# A nanobody against a carrier domain

The binder covers a largely helical surface on a carrier domain-containing protein from Actinomycetes, where nonpolar side chains lie beside polar and acidic ones. All structures and binding outcomes here are computed predictions, and none comes from an experiment.

Target sequence: MTMNGSQQVGTDVTATMIAALAQLLNRDAATIDANSRLFEDLGIDSTGVLELLMQLEAELDVEFDAETLEPNDFETVGALAAYVAKEAAA

Starting binder, a nanobody (VHH) of 116 residues: EVQLVESGGGLVQAGGSLRLSCAASGSFSGLILFGWYRQAPGKQRVVVASILGGFITEYSNSVKGRFTISRDNAKNTVYLQMNSLKPEDTAVYYCWLPNRYGNDYWGQGTQVTVSS

The predicted pose of the binder on its target:
Amino acid sequence: MTMNGSQQVGTDVTATMIAALAQLLNRDAATIDANSRLFEDLGIDSTGVLELLMQLEAELDVEFDAETLEPNDFETVGALAAYVAKEAAA
Amino acid sequence: EVQLVESGGGLVQAGGSLRLSCAASGSFSGLILFGWYRQAPGKQRVVVASILGGFITEYSNSVKGRFTISRDNAKNTVYLQMNSLKPEDTAVYYCWLPNRYGNDYWGQGTQVTVSS
């Protein structure tokens, strides 16, 4: 079975994001998964989300832009990771 | 280096409306989070509203339902629509942009005065 390059990048981004969130929130990474809601479940605020994205920009050598973000991108860890993976693949 | 220029303040009667603007210029890397703070006479500067990614808004309890923050991504301009103004809203309003690597960026402030 041949893995799609976009799927592999998305999987790596999700794991990277969970590790970064665990560190930012000072909590066990095992308590975070792709279905975790950023604001409601994890309690991160807007400054925390910005810090997360800036860290990912540095790690992935990309630049995120408010024009490409959509409201649903901020709903869950998985949704934001998918946005990041899409921007990194472009 | 980012520069923030506020406009739109003034004198208004209670119940009235004002629209504040803040234009961001200079070198930047995806201006994702903007906000407004205010400082009433003799008080500390406090958060009023913020907007993340053009969509995720947060408001202080004292302004919820009356104030609306919005952003024009094409112009790197953020707005604060202030409706149903009260004398308690009298303050200098500051535009704010967080800076992870140094001091946050602040505008010069614009005075809003709400007369009874």

Residues are numbered sequentially along each chain, without an antibody numbering scheme. Each trial makes one mutation in the baseline, meaning the best design so far, and is compared with it.

## Trial 1

Q: Binder Gly53, in CDR2, only grazes target Ala66 and Leu69. Is glycine 53 to leucine a help, a hindrance, or neither?

A: A large help to predicted binding, and this becomes the baseline. The leucine rests against target Ala66, Leu69 and Phe74, probably filling space that glycine leaves empty. The pose also shifts: among other changes, binder Leu31 meets target Leu53, and binder Ser29 loses its hydrogen bond to target Glu63.

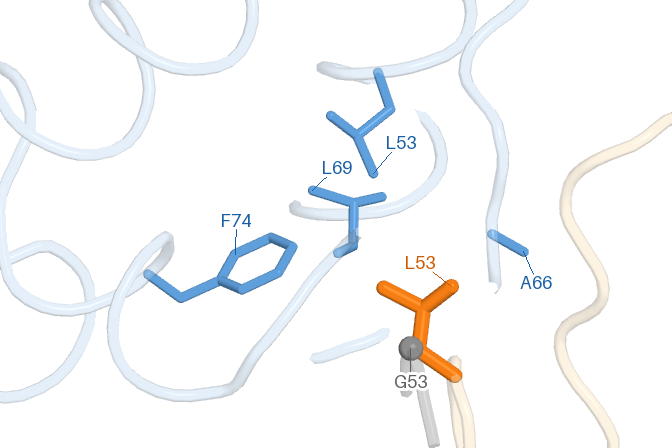
Glycine 53 (gray) to leucine (orange), with target Leu53, Ala66, Leu69 and Phe74 in blue. Throughout, dashed lines are the polar contacts of just the one model drawn; the description keeps to bonds found in a majority of the models.

## Trial 2

Q: Binder Gly54 has no consistent contact with the target. Should the glycine 54 to isoleucine variant bind worse than the baseline?

A: Yes, it is predicted to bind worse. Isoleucine finds no lasting partner either, so contacts do not explain the loss. The loop may need glycine's backbone flexibility.

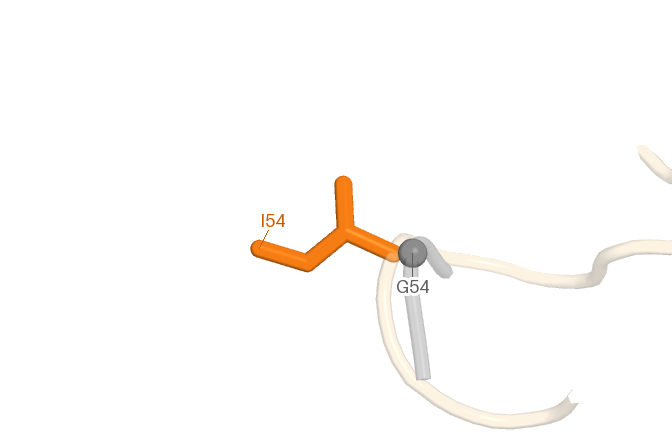
Glycine 54 to isoleucine, with no target residue near enough to draw.

## Trial 3

Q: Binder Leu52 sits against target Val49 and Leu50. What happens to binding with leucine 52 to tyrosine?

A: Predicted binding gets much weaker. The variant cannot be placed reliably on the target, perhaps because the rigid ring is too bulky to fit against this helix.

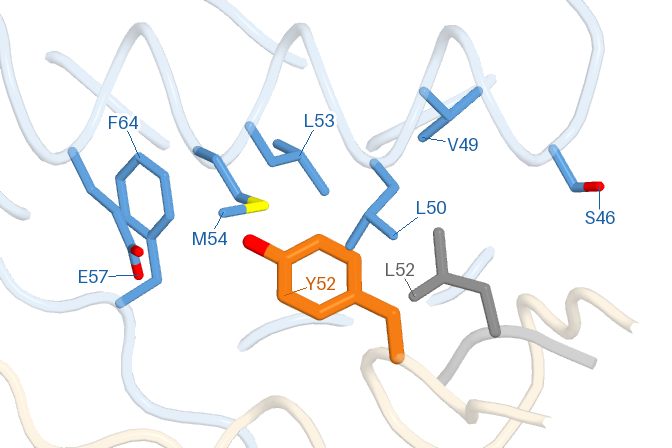
Leucine 52 to tyrosine, with target residues including Ser46, Val49, Leu50 and Leu53.

## Trial 4

Q: Binder Phe55 lies against target Leu69, Glu70, Pro71 and Phe74. Does phenylalanine 55 to histidine strengthen or weaken the complex?

A: It greatly weakens the modelled complex, leaving no dependable pose. Histidine's smaller, more polar ring probably suits this mostly nonpolar patch poorly.

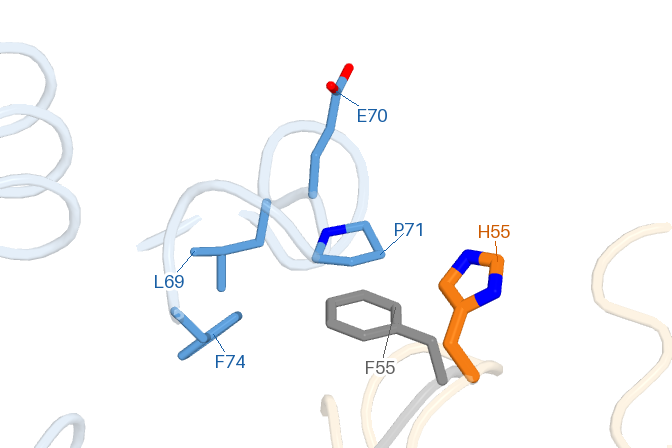
Phenylalanine 55 to histidine, with target Leu69, Glu70, Pro71 and Phe74.

## Trial 5

Q: Binder Arg100, in CDR3, leans on target Met54. Is binding up, down or flat after arginine 100 to lysine?

A: About flat in the prediction, so the baseline keeps arginine. Lysine also touches target Met54, suggesting that either long, positively charged side chain serves.

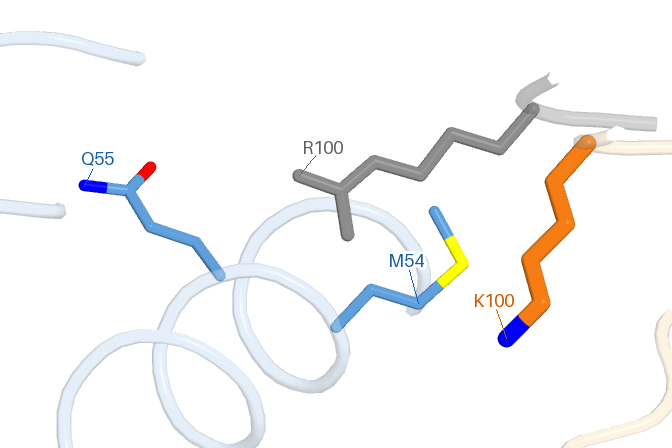
Arginine 100 to lysine, with target Met54 and Gln55.

## Trial 6

Q: Binder Glu58 hydrogen-bonds to the side chain and backbone of target Ser46 and touches target Asp45, which is also negative. Does glutamate 58 to serine gain or lose affinity?

A: It gains predicted affinity and joins Leu53 in the binder's baseline. Serine keeps the contact with target Asp45 and the bond to the backbone of target Ser46, a residue that binder Leu33 now touches too. Relief from charge repulsion probably outweighs the lost side-chain bond.

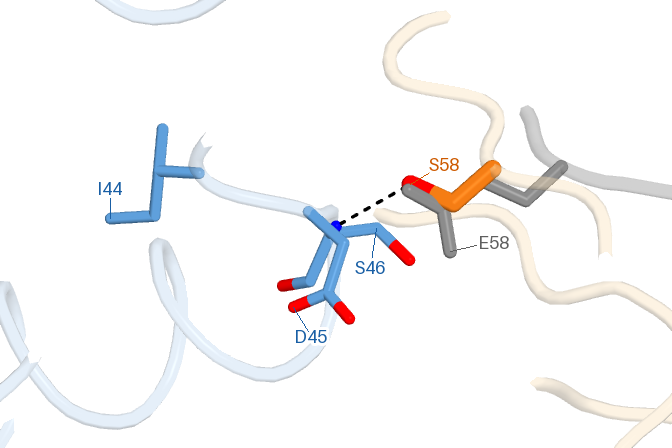
Glutamate 58 to serine, with target Ile44, Asp45 and Ser46.

## Trial 7

Q: Binder Leu52 still meets target Val49 and Leu50. What is the verdict on leucine 52 to valine: help, hindrance, or neither?

A: A large predicted hindrance. Valine touches target Ser46 and Val49 but loses Leu50, and binder Ser58 parts from target Asp45. With both valine and tyrosine faring badly, leucine's reach and shape seem to matter.

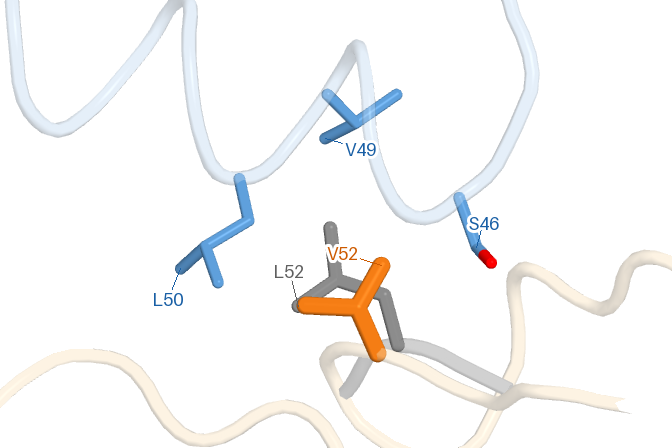
Leucine 52 to valine, with target Ser46, Val49 and Leu50.

## Trial 8

Q: Binder Leu31, in CDR1, nestles against target Leu50, Leu53 and Ala66. Should leucine 31 to tyrosine make binding worse than the baseline's?

A: Yes, far worse, by prediction. Tyrosine keeps those partners, adds target Met54 and hydrogen-bonds to target Glu57, while binder Leu33 loses target Thr47. The contacts do not readily explain so large a loss, though the ring may unsettle neighboring packing.

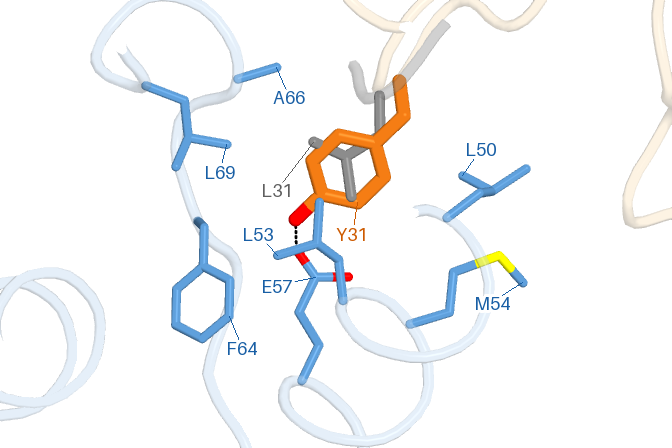
Leucine 31 to tyrosine, with target residues including Leu50, Leu53, Met54, Glu57 and Ala66.

## Trial 9

Q: With binder Leu31 again spanning target Leu50, Leu53 and Ala66, what happens with leucine 31 to methionine?

A: Computed binding gets weaker. Methionine retains only target Leu53. Although nonpolar, its unbranched chain probably fills this space less well than leucine.

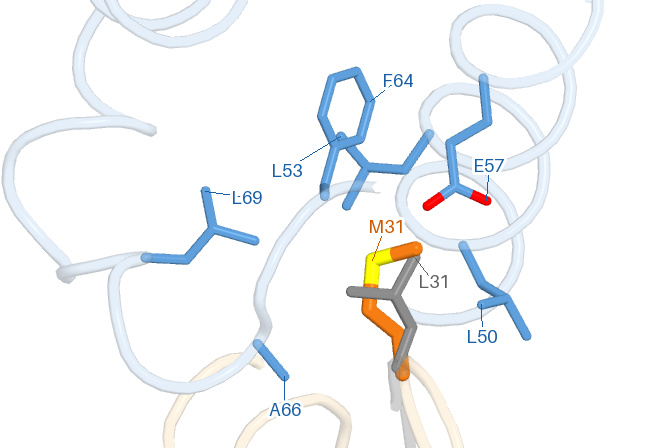
Leucine 31 to methionine, with target residues including Leu50, Leu53 and Ala66.

## Trial 10

Q: Binder Ile56 contacts target Phe39, Ser46 and Phe74. Does isoleucine 56 to serine strengthen or weaken the complex?

A: It is predicted to weaken it greatly, and the binder's placement becomes uncertain. Small, polar serine probably cannot cover the target's aromatic rings as isoleucine does.

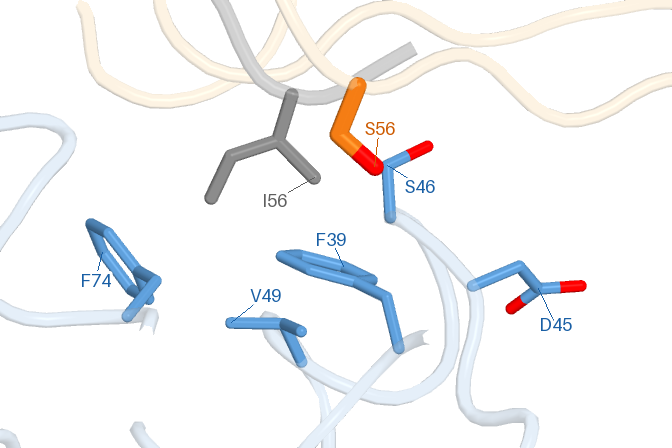
Isoleucine 56 to serine, with target residues including Phe39, Ser46 and Phe74.

## Trial 11

Q: Binder Gly30 just brushes target Ala66. Up, down or flat: where does binding go after glycine 30 to methionine?

A: Predicted binding goes down. Methionine only skims target Phe64, Asp65 and Ala66, and binder Ser58 loses target Asp45. The added bulk seems to find no snug seat.

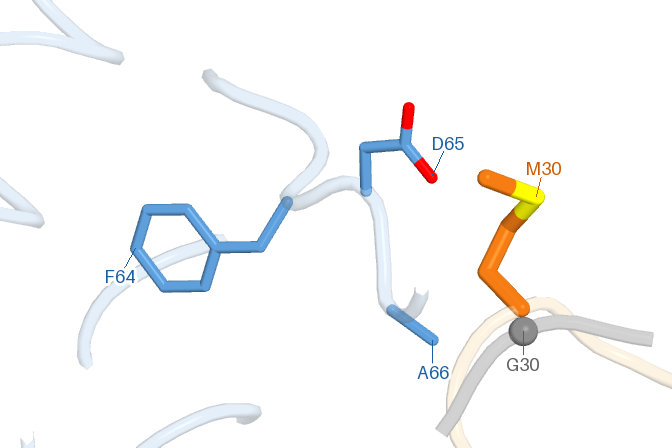
Glycine 30 to methionine, with target Phe64, Asp65 and Ala66.

## Trial 12

Q: Binder Leu33 covers target Ser46, Thr47 and Leu50. Does the leucine 33 to aspartate variant gain or lose affinity?

A: It loses a great deal of predicted affinity, and no trustworthy pose emerges. Burying a negative charge against target Leu50 would probably be costly.

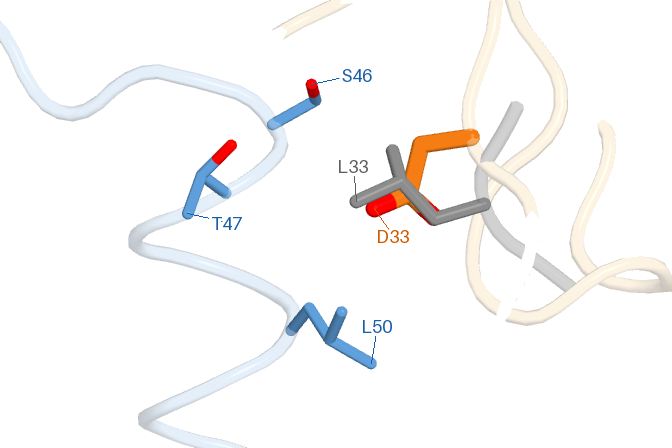
Leucine 33 to aspartate, with target Ser46, Thr47 and Leu50.

## Trial 13

Q: Binder Leu31 touches target Leu50, Leu53 and Ala66. Would leucine 31 to aspartate help, hinder, or do neither?

A: It strongly hinders modelled binding. Aspartate holds no stable target contact, and binder Leu33 and Ser58 lose contacts too. A short, charged side chain probably prefers water to this nonpolar patch.

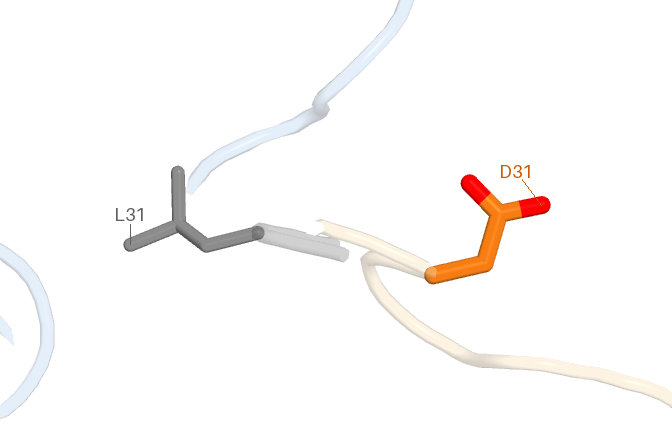
Leucine 31 to aspartate, with the old binder laid onto the new pose and no target residue near enough to draw.

## Trial 14

Q: Binder Leu33 rests on target Ser46, Thr47 and Leu50. Should the leucine 33 to alanine variant bind worse than the baseline?

A: Yes, it is expected to bind far worse. Alanine scarcely reaches target Leu50, although binder Pro98 now contacts that residue. Taken with the aspartate result, this suggests that the position needs nonpolar bulk.

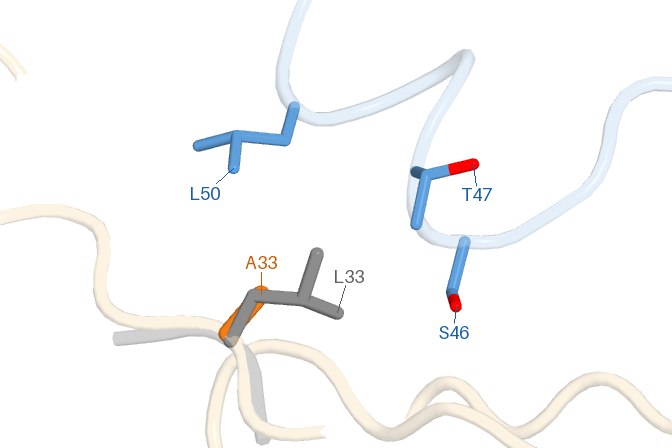
Leucine 33 to alanine, with target Ser46, Thr47 and Leu50.

## Trial 15

Q: Binder Leu53 meets target Ala66, Leu69 and Phe74. What happens to binding with leucine 53 to arginine?

A: It gets much weaker in the prediction, with no reliable arrangement of the complex. Arginine's long, charged side chain is probably a poor match for these nonpolar partners.

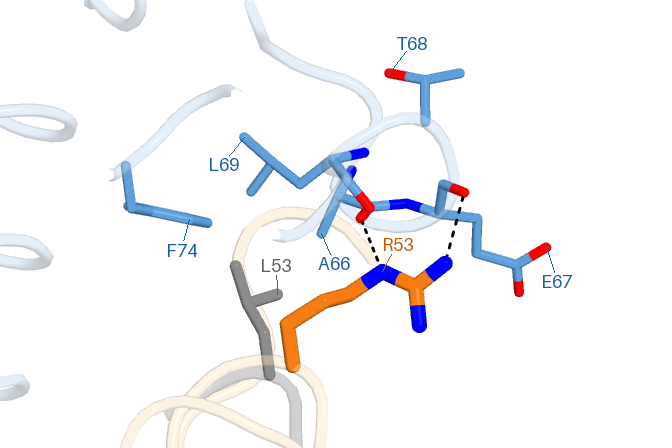
Leucine 53 to arginine, with target residues including Ala66, Leu69 and Phe74.

## Trial 16

Q: Starting again with binder Leu53 against target Ala66, Leu69 and Phe74, does leucine 53 to serine strengthen or weaken the complex?

A: It sharply weakens the computed complex. Like the original glycine, serine only grazes target Ala66 and Leu69 and misses Phe74, probably reopening the gap that leucine fills.

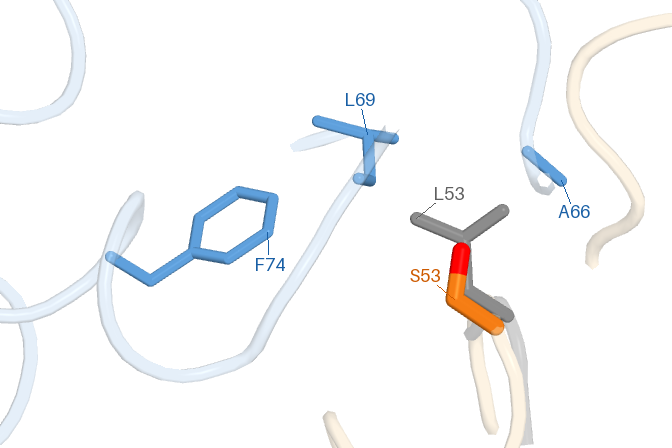
Leucine 53 to serine, with target Ala66, Leu69 and Phe74.

## Trial 17

Q: Binder Leu52 contacts target Val49 and Leu50. Now that the baseline carries Ser58, is binding up, down or flat after leucine 52 to tyrosine?

A: Predicted binding is far down, and the pose is again uncertain. Binder Ser58 apparently does nothing to make room for the ring.

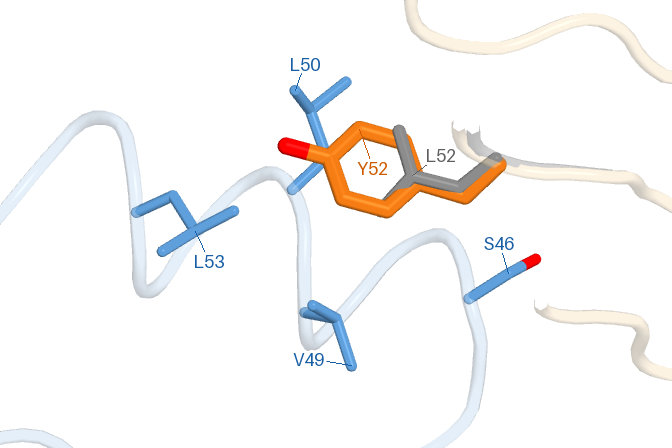
Leucine 52 to tyrosine, laid onto the earlier design's pose, with target Ser46, Val49, Leu50 and Leu53.

## Trial 18

Q: Binder Ser50 hydrogen-bonds to target Ser46. Does the serine 50 to tyrosine variant gain or lose affinity?

A: It loses predicted affinity heavily and cannot be positioned with confidence. Tyrosine probably breaks the hydrogen bond and crowds the start of the target helix.

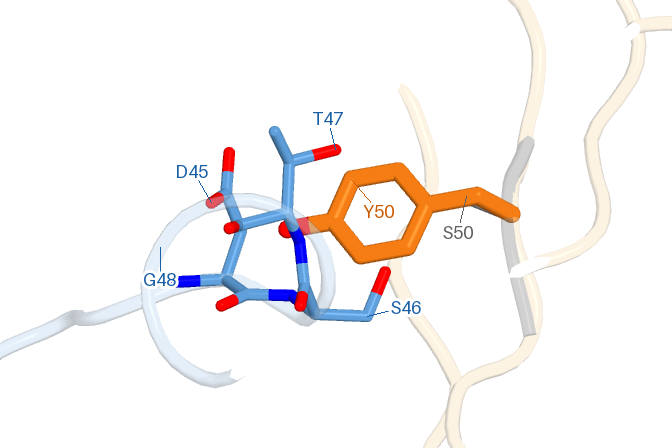
Serine 50 to tyrosine, laid onto the earlier design's pose, with target Asp45, Ser46, Thr47 and Gly48.

## Trial 19

Q: In this baseline, binder Phe55 touches target Glu70, Pro71 and Phe74. Is phenylalanine 55 to methionine a help, a hindrance, or neither?

A: A predicted hindrance. Methionine keeps those partners and adds target Leu69, but binder Leu53 loses target Phe74. The loss is milder than with histidine, suggesting that nonpolar character matters here and a phenyl ring fits better still.

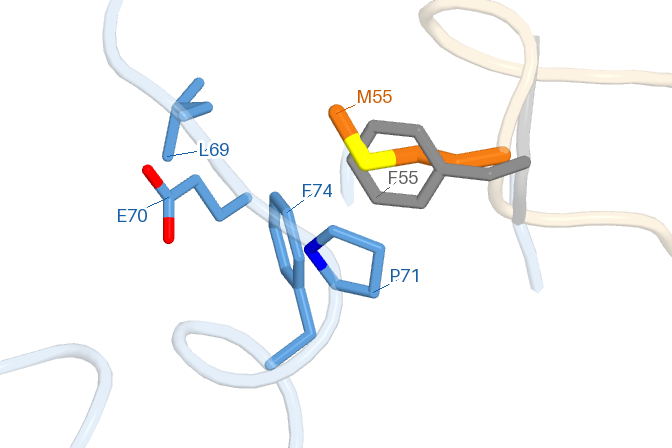
Phenylalanine 55 to methionine, with target Leu69, Glu70, Pro71 and Phe74.

## The resulting design

The best design carries glycine 53 to leucine and glutamate 58 to serine. It is predicted to bind far better than the starting nanobody, and its interface is modelled with confidence.

Final sequence: EVQLVESGGGLVQAGGSLRLSCAASGSFSGLILFGWYRQAPGKQRVVVASILLGFITSYSNSVKGRFTISRDNAKNTVYLQMNSLKPEDTAVYYCWLPNRYGNDYWGQGTQVTVSS

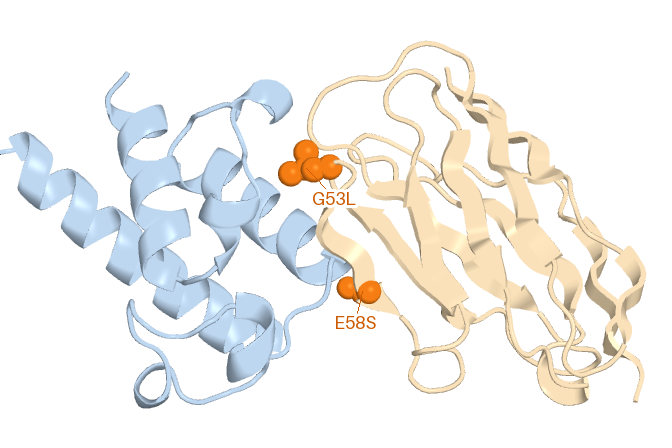
The final complex, with the target pale blue, the binder pale orange and the side chains that differ from the start as orange spheres.

## What this target wants from a binder

The predictions favor a closely fitted nonpolar surface built from CDR1 and CDR2. Binder leucines 31, 33 and 52 surround target Leu50, while binder Leu53, Phe55 and Ile56 gather around target Phe74. Shape appears to matter alongside hydrophobicity, since even valine at binder position 52 or methionine at 31 or 55 lowers predicted binding.

Near target Asp45 and Ser46, the predictions favor small hydrogen-bonding side chains, namely binder Ser50 and Ser58. Binder Arg100 touches target Met54 and forms a salt bridge with target Glu57 in the final model, though lysine does about as well on an earlier baseline.

The predictions argue against charged, polar or undersized replacements at the nonpolar positions, and against a negative charge beside target Asp45. They also favor keeping the binder's glycines at 30 and 54 over the larger residues tried, and avoiding tyrosine at binder positions 31, 50 and 52.